Substitutions in a nanobody directed at a Nocardioides DUF1905 protein

The surface that the binder covers on this DUF1905 domain-containing protein from Nocardioides consists of β-strands and their adjoining loops. It is rich in aromatic side chains and also carries several basic and small polar ones.

Target sequence: MESAAAGGEPDGGGTWEFEAEPWPYETGSWVFVTLPEDVDEEVRLLSGPRRGFGSVRVEVSCGSSTWSTSVFPSADGFVLPLKAAVRRAELLEVGSPARFTLRLL

The binder is a 118-residue nanobody with this starting sequence: QVQLVESGGGLVQAGGSLRLSCAASGSISSFFMTGWYRQAPGKERELVAAIMSFSTSPYYADSVKGRFTISRDNAKNTVYLQMNSLKPEDTAVYYCAAFRLDYDTPYWGQGTQVTVSS

The two are predicted to dock like this:
Amino acid sequence: MESAAAGGEPDGGGTWEFEAEPWPYETGSWVFVTLPEDVDEEVRLLSGPRRGFGSVRVEVSCGSSTWSTSVFPSADGFVLPLKAAVRRAELLEVGSPARFTLRLL
Amino acid sequence: QVQLVESGGGLVQAGGSLRLSCAASGSISSFFMTGWYRQAPGKERELVAAIMSFSTSPYYADSVKGRFTISRDNAKNTVYLQMNSLKPEDTAVYYCAAFRLDYDTPYWGQGTQVTVSS
């Protein structure tokens, strides 16, 4: 089924599928996933010029939701913020891994 | 609808200090990232320091580490940049910036001039 454990394959200009566990910042007002190491490395390699605050613009899919957003650099790799509306729509919860598709824009 | 207004710039001798302030019209705690950029004549605008909602440590550009400190006061809706040990190469217009999710560009203030003389 999946040929790679956590990594993805570029698909027509940088598209990856991966599993990641949402984690909270502070009181849980902000919830994130961290891109797995192999995905993080490929995004760094294939992305164009960085945008505000060092960010990279992406389209993300999870379940039935697809949205555009940015990933931001951190000490542990790029982090993807998950807005409350998306978390509610897709029942994303801290500590419960979910599957994401990420495409460079 | 968000307005950012910088203040605190000016002329200072090398080795001196300045504190920049950025007052926001809305709550700064609701921004994903807030920070400071600078732009010297003929150069691109560069990120100097930022406070991020997902990190306990602020970000600093290598050229200012150990000399500049960013902080914020949520009660005053203000972000500060304390600039110590200033050098002539720190001369630039300093812009306050704030970033919300789903935007690909920050909101910008009008800028405040910092000039460091030798």

Residues are numbered sequentially along each chain, not by an antibody scheme. All structures and binding effects described here come from computation rather than measurement. Each variant is built on, and compared with, the best design so far, called the parent.

With S53P in CDR2 and F99Y in CDR3, the binder is predicted to hold the target more firmly. The starting design has no reliable pose, whereas here P53 rests against target Y25, and Y99 against target F53 and F72. Proline may stiffen its loop, and tyrosine keeps a ring suited to aromatic neighbours, but their contributions cannot be separated. Both are carried forward.

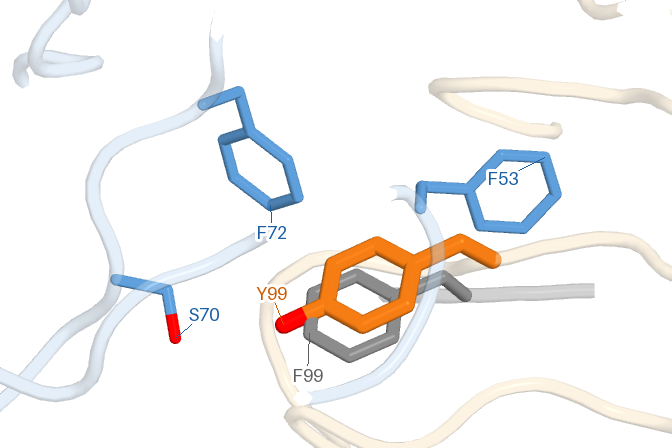
F99Y near target F53, S70 and F72, with the old side chain gray, the new one orange and target residues blue. The close-ups each come from a single predicted structure, whose polar contacts are dashed; only those that persist from model to model count as bonds in the text.

The model suggests that T34F in CDR1 with M52W in CDR2 leaves affinity lower than before. In the parent, both residues graze target F53, and M52 also grazes target P73. The variant cannot be placed with confidence, perhaps because one or both rings are too bulky.

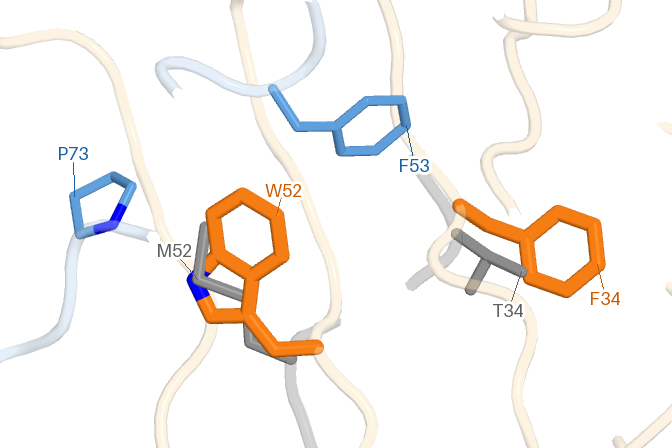
M52W and T34F with target F53 and P73.

Predicted binding of the CDR1 variant G35D underperforms the parent. The glycine just reaches target F53, and with aspartate no dependable pose remains. A charged side chain probably fits poorly so close to that nonpolar ring.

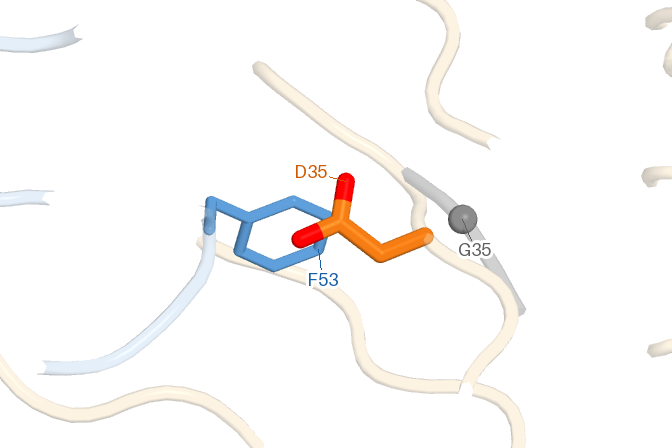
G35D near target F53, with the variant laid onto the parent's pose.

The computed effect of G35H with P53V is negative. The parent's light touch from G35 to target F53 and its packing of P53 on target Y25 give way to an uncertain pose. Added bulk at position 35, loss of the proline, or both could be responsible.

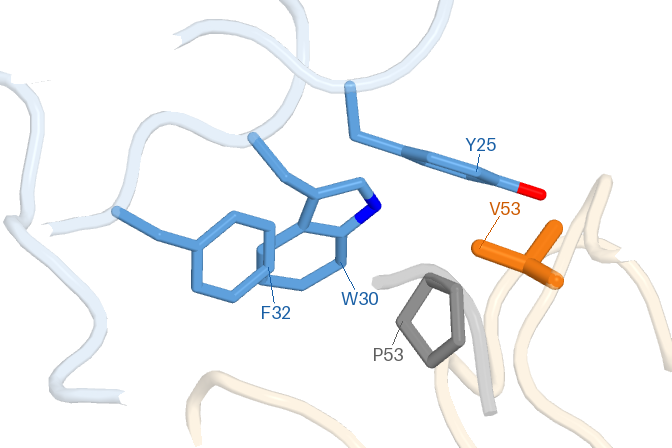
P53V near target Y25, W30 and F32, with the variant laid onto the parent's pose.

With M52K and P53F, the modelled binder grips the target less firmly. Lysine brings a charge where methionine brushed target F53 and P73, and phenylalanine replaces the compact ring lying against target Y25. No trustworthy pose emerges to show which matters more.

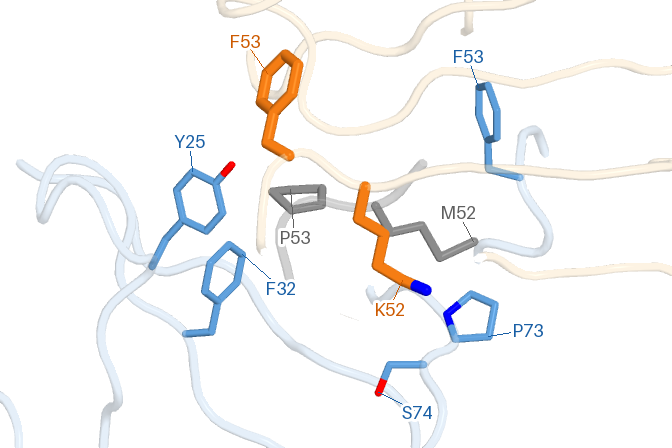
P53F and M52K with target Y25, F32, F53, P73 and S74.

P53L combined with L101V in CDR3 lowers the expected affinity, and the binder's placement becomes uncertain. The parent's L101 packs against target W30, F72 and P81, which the shorter valine may fail to reach. The simultaneous loss of the proline beside target Y25 could also contribute.

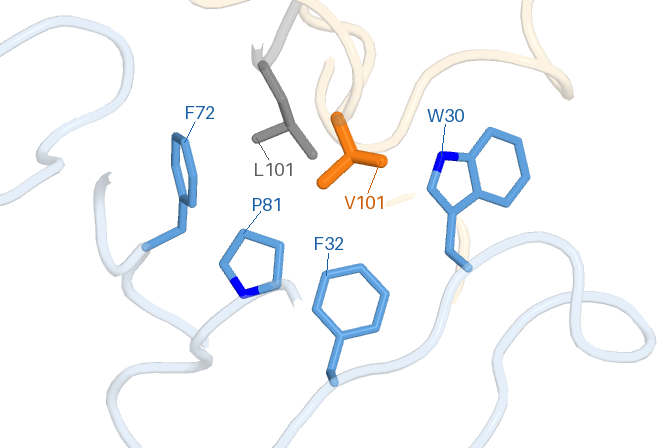
L101V with target W30, F32, F72 and P81.

The CDR2 variant F54G falls short of the parent in predicted binding. The phenylalanine nestles among target W23, F32, F72, S74 and V79, and removing its side chain leaves no reliable pose. This suggests that the ring anchors the binder in a largely hydrophobic patch.

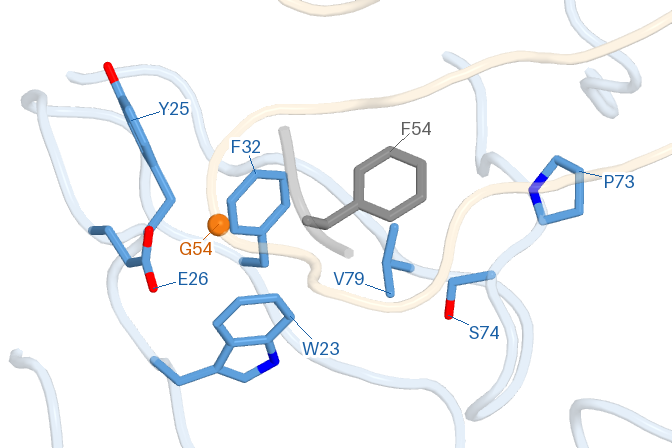
F54G with target W23, Y25, E26, F32, P73, S74 and V79.

The modelled effect of P106M in CDR3 is positive. Proline packs only on target F53, while the longer, flexible methionine covers target G52 as well, plausibly fitting this loop more closely. Elsewhere, binder P53 gains packing on target W30 and binder L101 loses it on target F72. This variant becomes the parent.

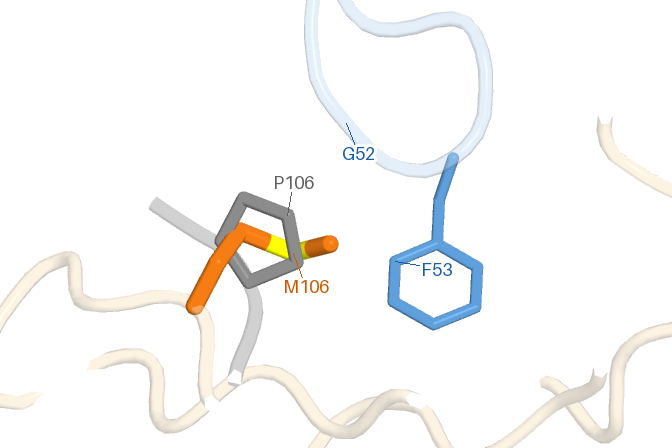
P106M with target G52 and F53.

With S29T in CDR1, the binder is predicted to hold the target about as firmly as before. Neither side chain makes a lasting contact, so the extra methyl group appears to matter little. The parent keeps its serine.

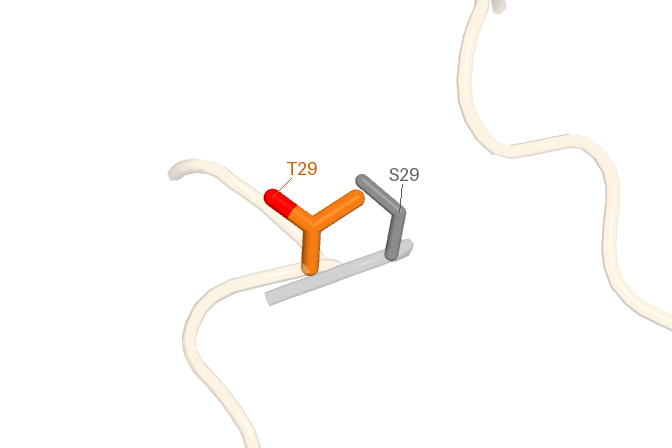
S29T, with no target residue close enough to be drawn.

The model suggests that S30A in CDR1 with T56P in CDR2 raises affinity. Neither original residue touches the target consistently, but A30 now grazes target W30 and P56 grazes target Y25. In CDR3, L101 gains packing on target K83, and D104 on target T69. Less polar residues may suit these aromatic edges, though neither substitution is tested alone. Both pass into the new parent.

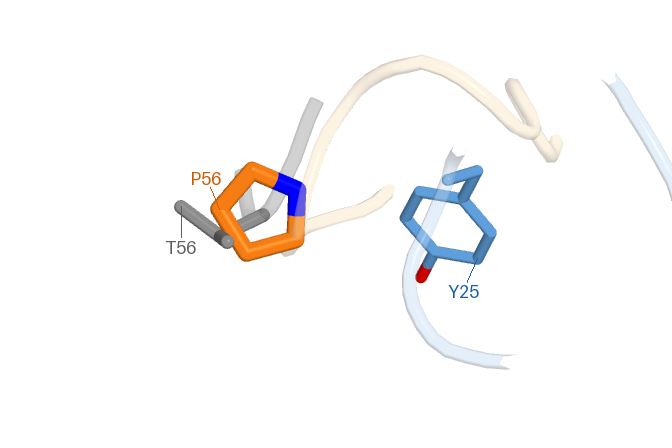
T56P with target Y25.

The F54N variant's computed binding is weaker than the parent's. Phenylalanine packs against target F32, F72, S74 and V79, whereas the small, polar asparagine only brushes target Y25. Binder S55 loses its backbone hydrogen bond to target Y25, and the contacts of L101 with target K83 and D104 with target T69 also go. As with glycine, the hydrophobic patch seems to be left unfilled.

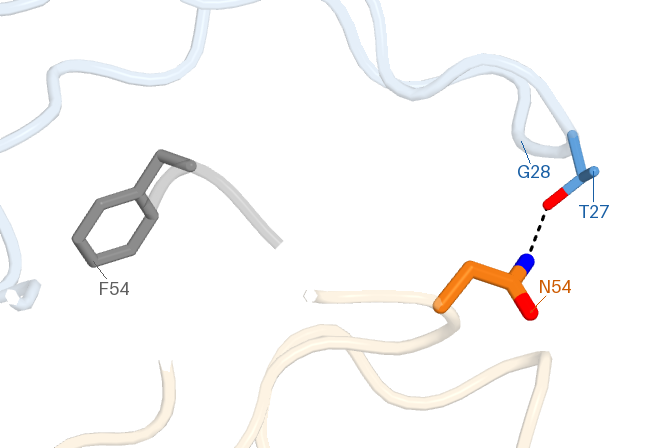
F54N with target T27 and G28, with the parent laid onto the variant's pose.

The predicted effect of P53D with Y99F is strongly negative. The parent's P53 now lies against target W30 and F32, and aspartate trades these for packing and a backbone hydrogen bond with target Y25. Binder F32 loses target P81, and the CDR3 contacts with target K83 and T69 disappear. F99 keeps the tyrosine's packing on target F53 and F72, which points toward the charge at binder position 53, although the missing hydroxyl may also count.

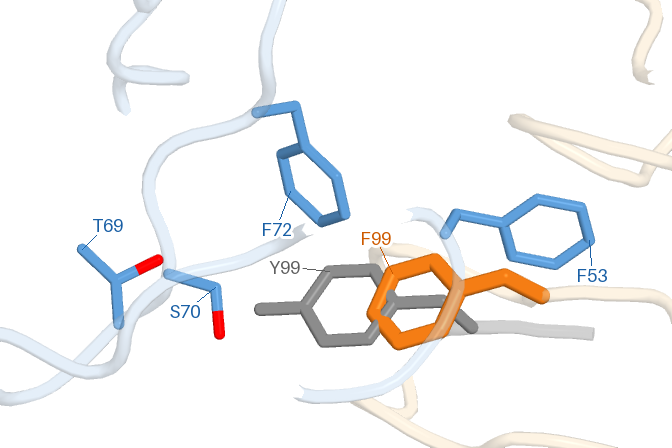
Y99F with target F53, T69, S70 and F72.

With P53H and the CDR3 substitution A98T, the binder is expected to hold the target less firmly. Histidine keeps target W30 and adds packing and a backbone hydrogen bond with target Y25, but gives up target F32. T98 touches target F53 as lightly as alanine does. Binder Y37 gains packing on target F53, while L101 loses target K83. The new contacts apparently do not offset the losses.

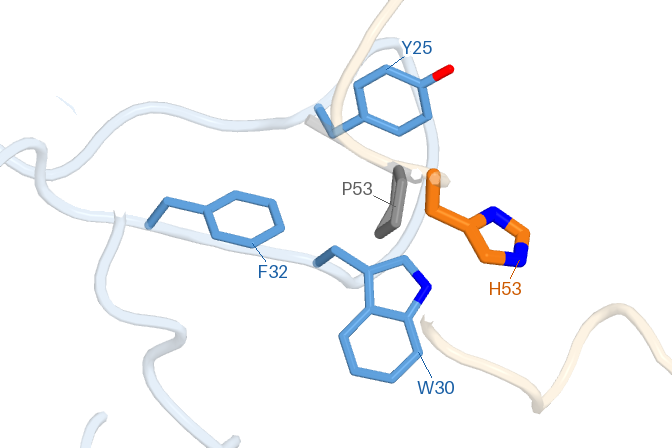
P53H with target Y25, W30 and F32.

The model puts affinity lower for P53T with F54G. Threonine retains target W30 but not F32, and glycine abandons the patch around target F32, F72, S74 and V79, merely grazing Y25. Binder Y37 gains packing on target F53, but the S55 hydrogen bond and the CDR3 contacts with target K83 and T69 are lost. Given the earlier F54G result, the missing ring could be explanation enough.

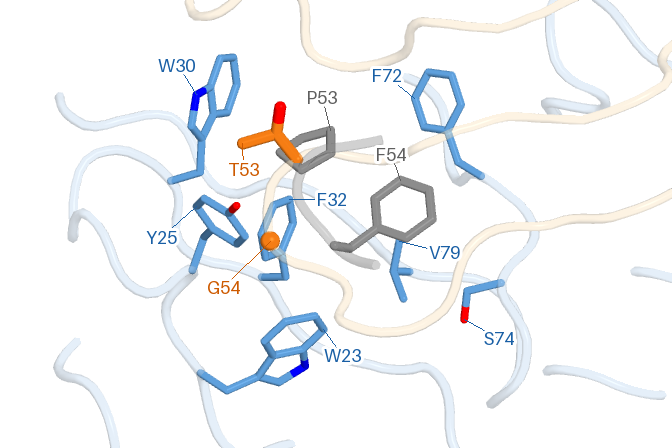
F54G and P53T with target W23, Y25, W30, F32, F72, S74 and V79.

Modelled binding of the variant with F32T in CDR1 and P53W trails the parent. Binder F32 packs against target W30, F32, F72 and P81, and threonine keeps no stable contact. Tryptophan lies on target Y25 and W30 instead of W30 and F32. Binder M52 gains packing on target F53, but the same S55 and CDR3 contacts are lost. A large ring at position 53 seemingly cannot make up for the one removed from CDR1.

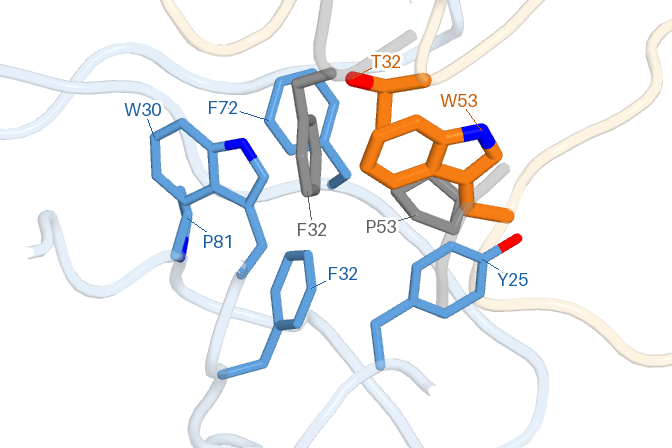
P53W and F32T with target Y25, W30, F32, F72 and P81.

The computed effect of F32N with G35E is strongly negative, and no credible pose remains. Asparagine replaces the ring that packs on target W30, F32, F72 and P81, while glutamate adds a charge where glycine skims target F53. Both changes resemble earlier unfavorable ones, and either could disrupt this nonpolar interface.

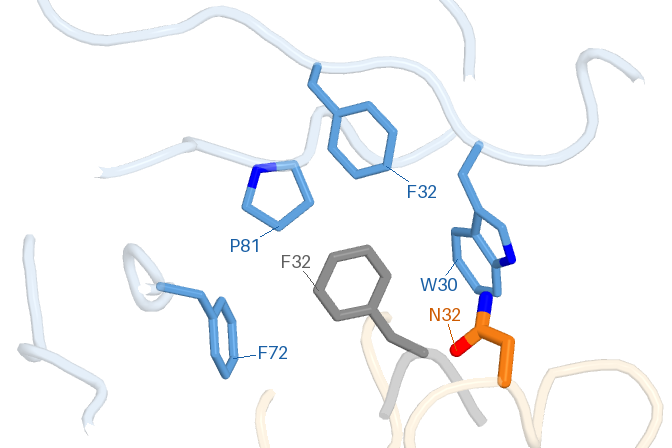
F32N near target W30, F32, F72 and P81, with the variant laid onto the parent's pose.

With D102E in CDR3, the binder is predicted to hold the target more firmly. Both acids touch target K83 only lightly, so the contacts do not explain the gain, although a longer side chain might bring its charge nearer the lysine. The substitution is kept.

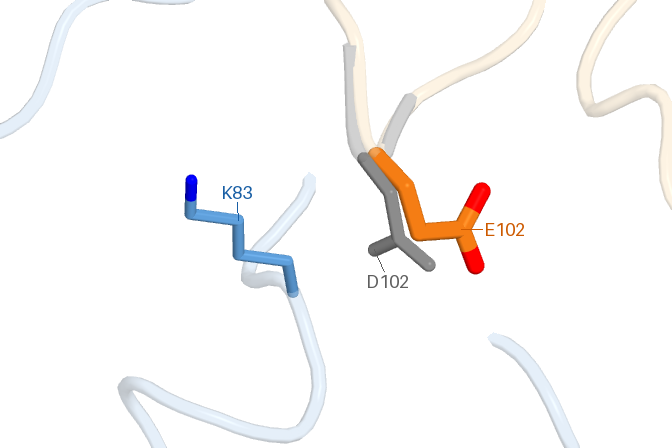
D102E with target K83.

This variant is the best design overall, combining S30A, S53P, T56P, F99Y, D102E and P106M. Its predicted binding is far better than the starting design's, and its interface is modelled with confidence.

Final sequence: QVQLVESGGGLVQAGGSLRLSCAASGSISAFFMTGWYRQAPGKERELVAAIMPFSPSPYYADSVKGRFTISRDNAKNTVYLQMNSLKPEDTAVYYCAAYRLEYDTMYWGQGTQVTVSS

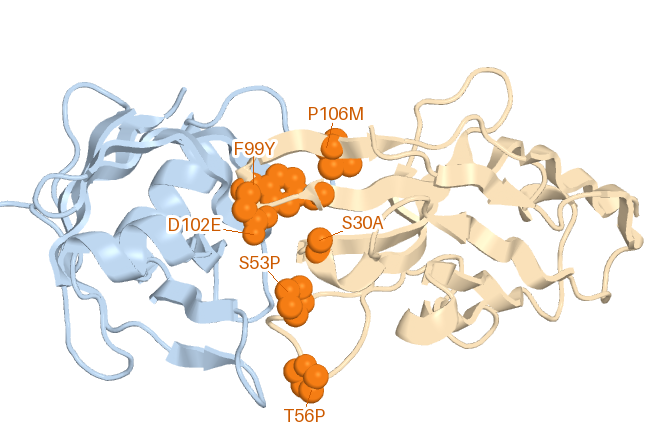
The whole final complex, with the target pale blue, the binder pale orange and side chains that differ from the start as orange spheres.

The predictions favor a binder that meets this target's aromatic residues with nonpolar side chains. Phenylalanine at binder position 54 fills the patch formed by target F32, F72, S74 and V79. A second phenylalanine at 32 and leucine at 101 cover target W30 and P81. Proline is favored at binder position 53, against target W30 and F32, although every replacement there comes with a second substitution. Binder S55 and P56 engage target Y25.

Target F53 is the other focus. Binder M33, L47, A50, A97, Y99 and M106 surround it, and framework Y37 forms a hydrogen bond to its backbone. Acidic residues suit the basic rim: binder D104 forms salt bridges with target R51 and R57 and a hydrogen bond with target S70, while glutamate is preferred to aspartate at 102, near target K83. The predictions argue against small or polar replacements for binder F32 and F54, against giving up P53, and against adding bulk or charge at binder G35.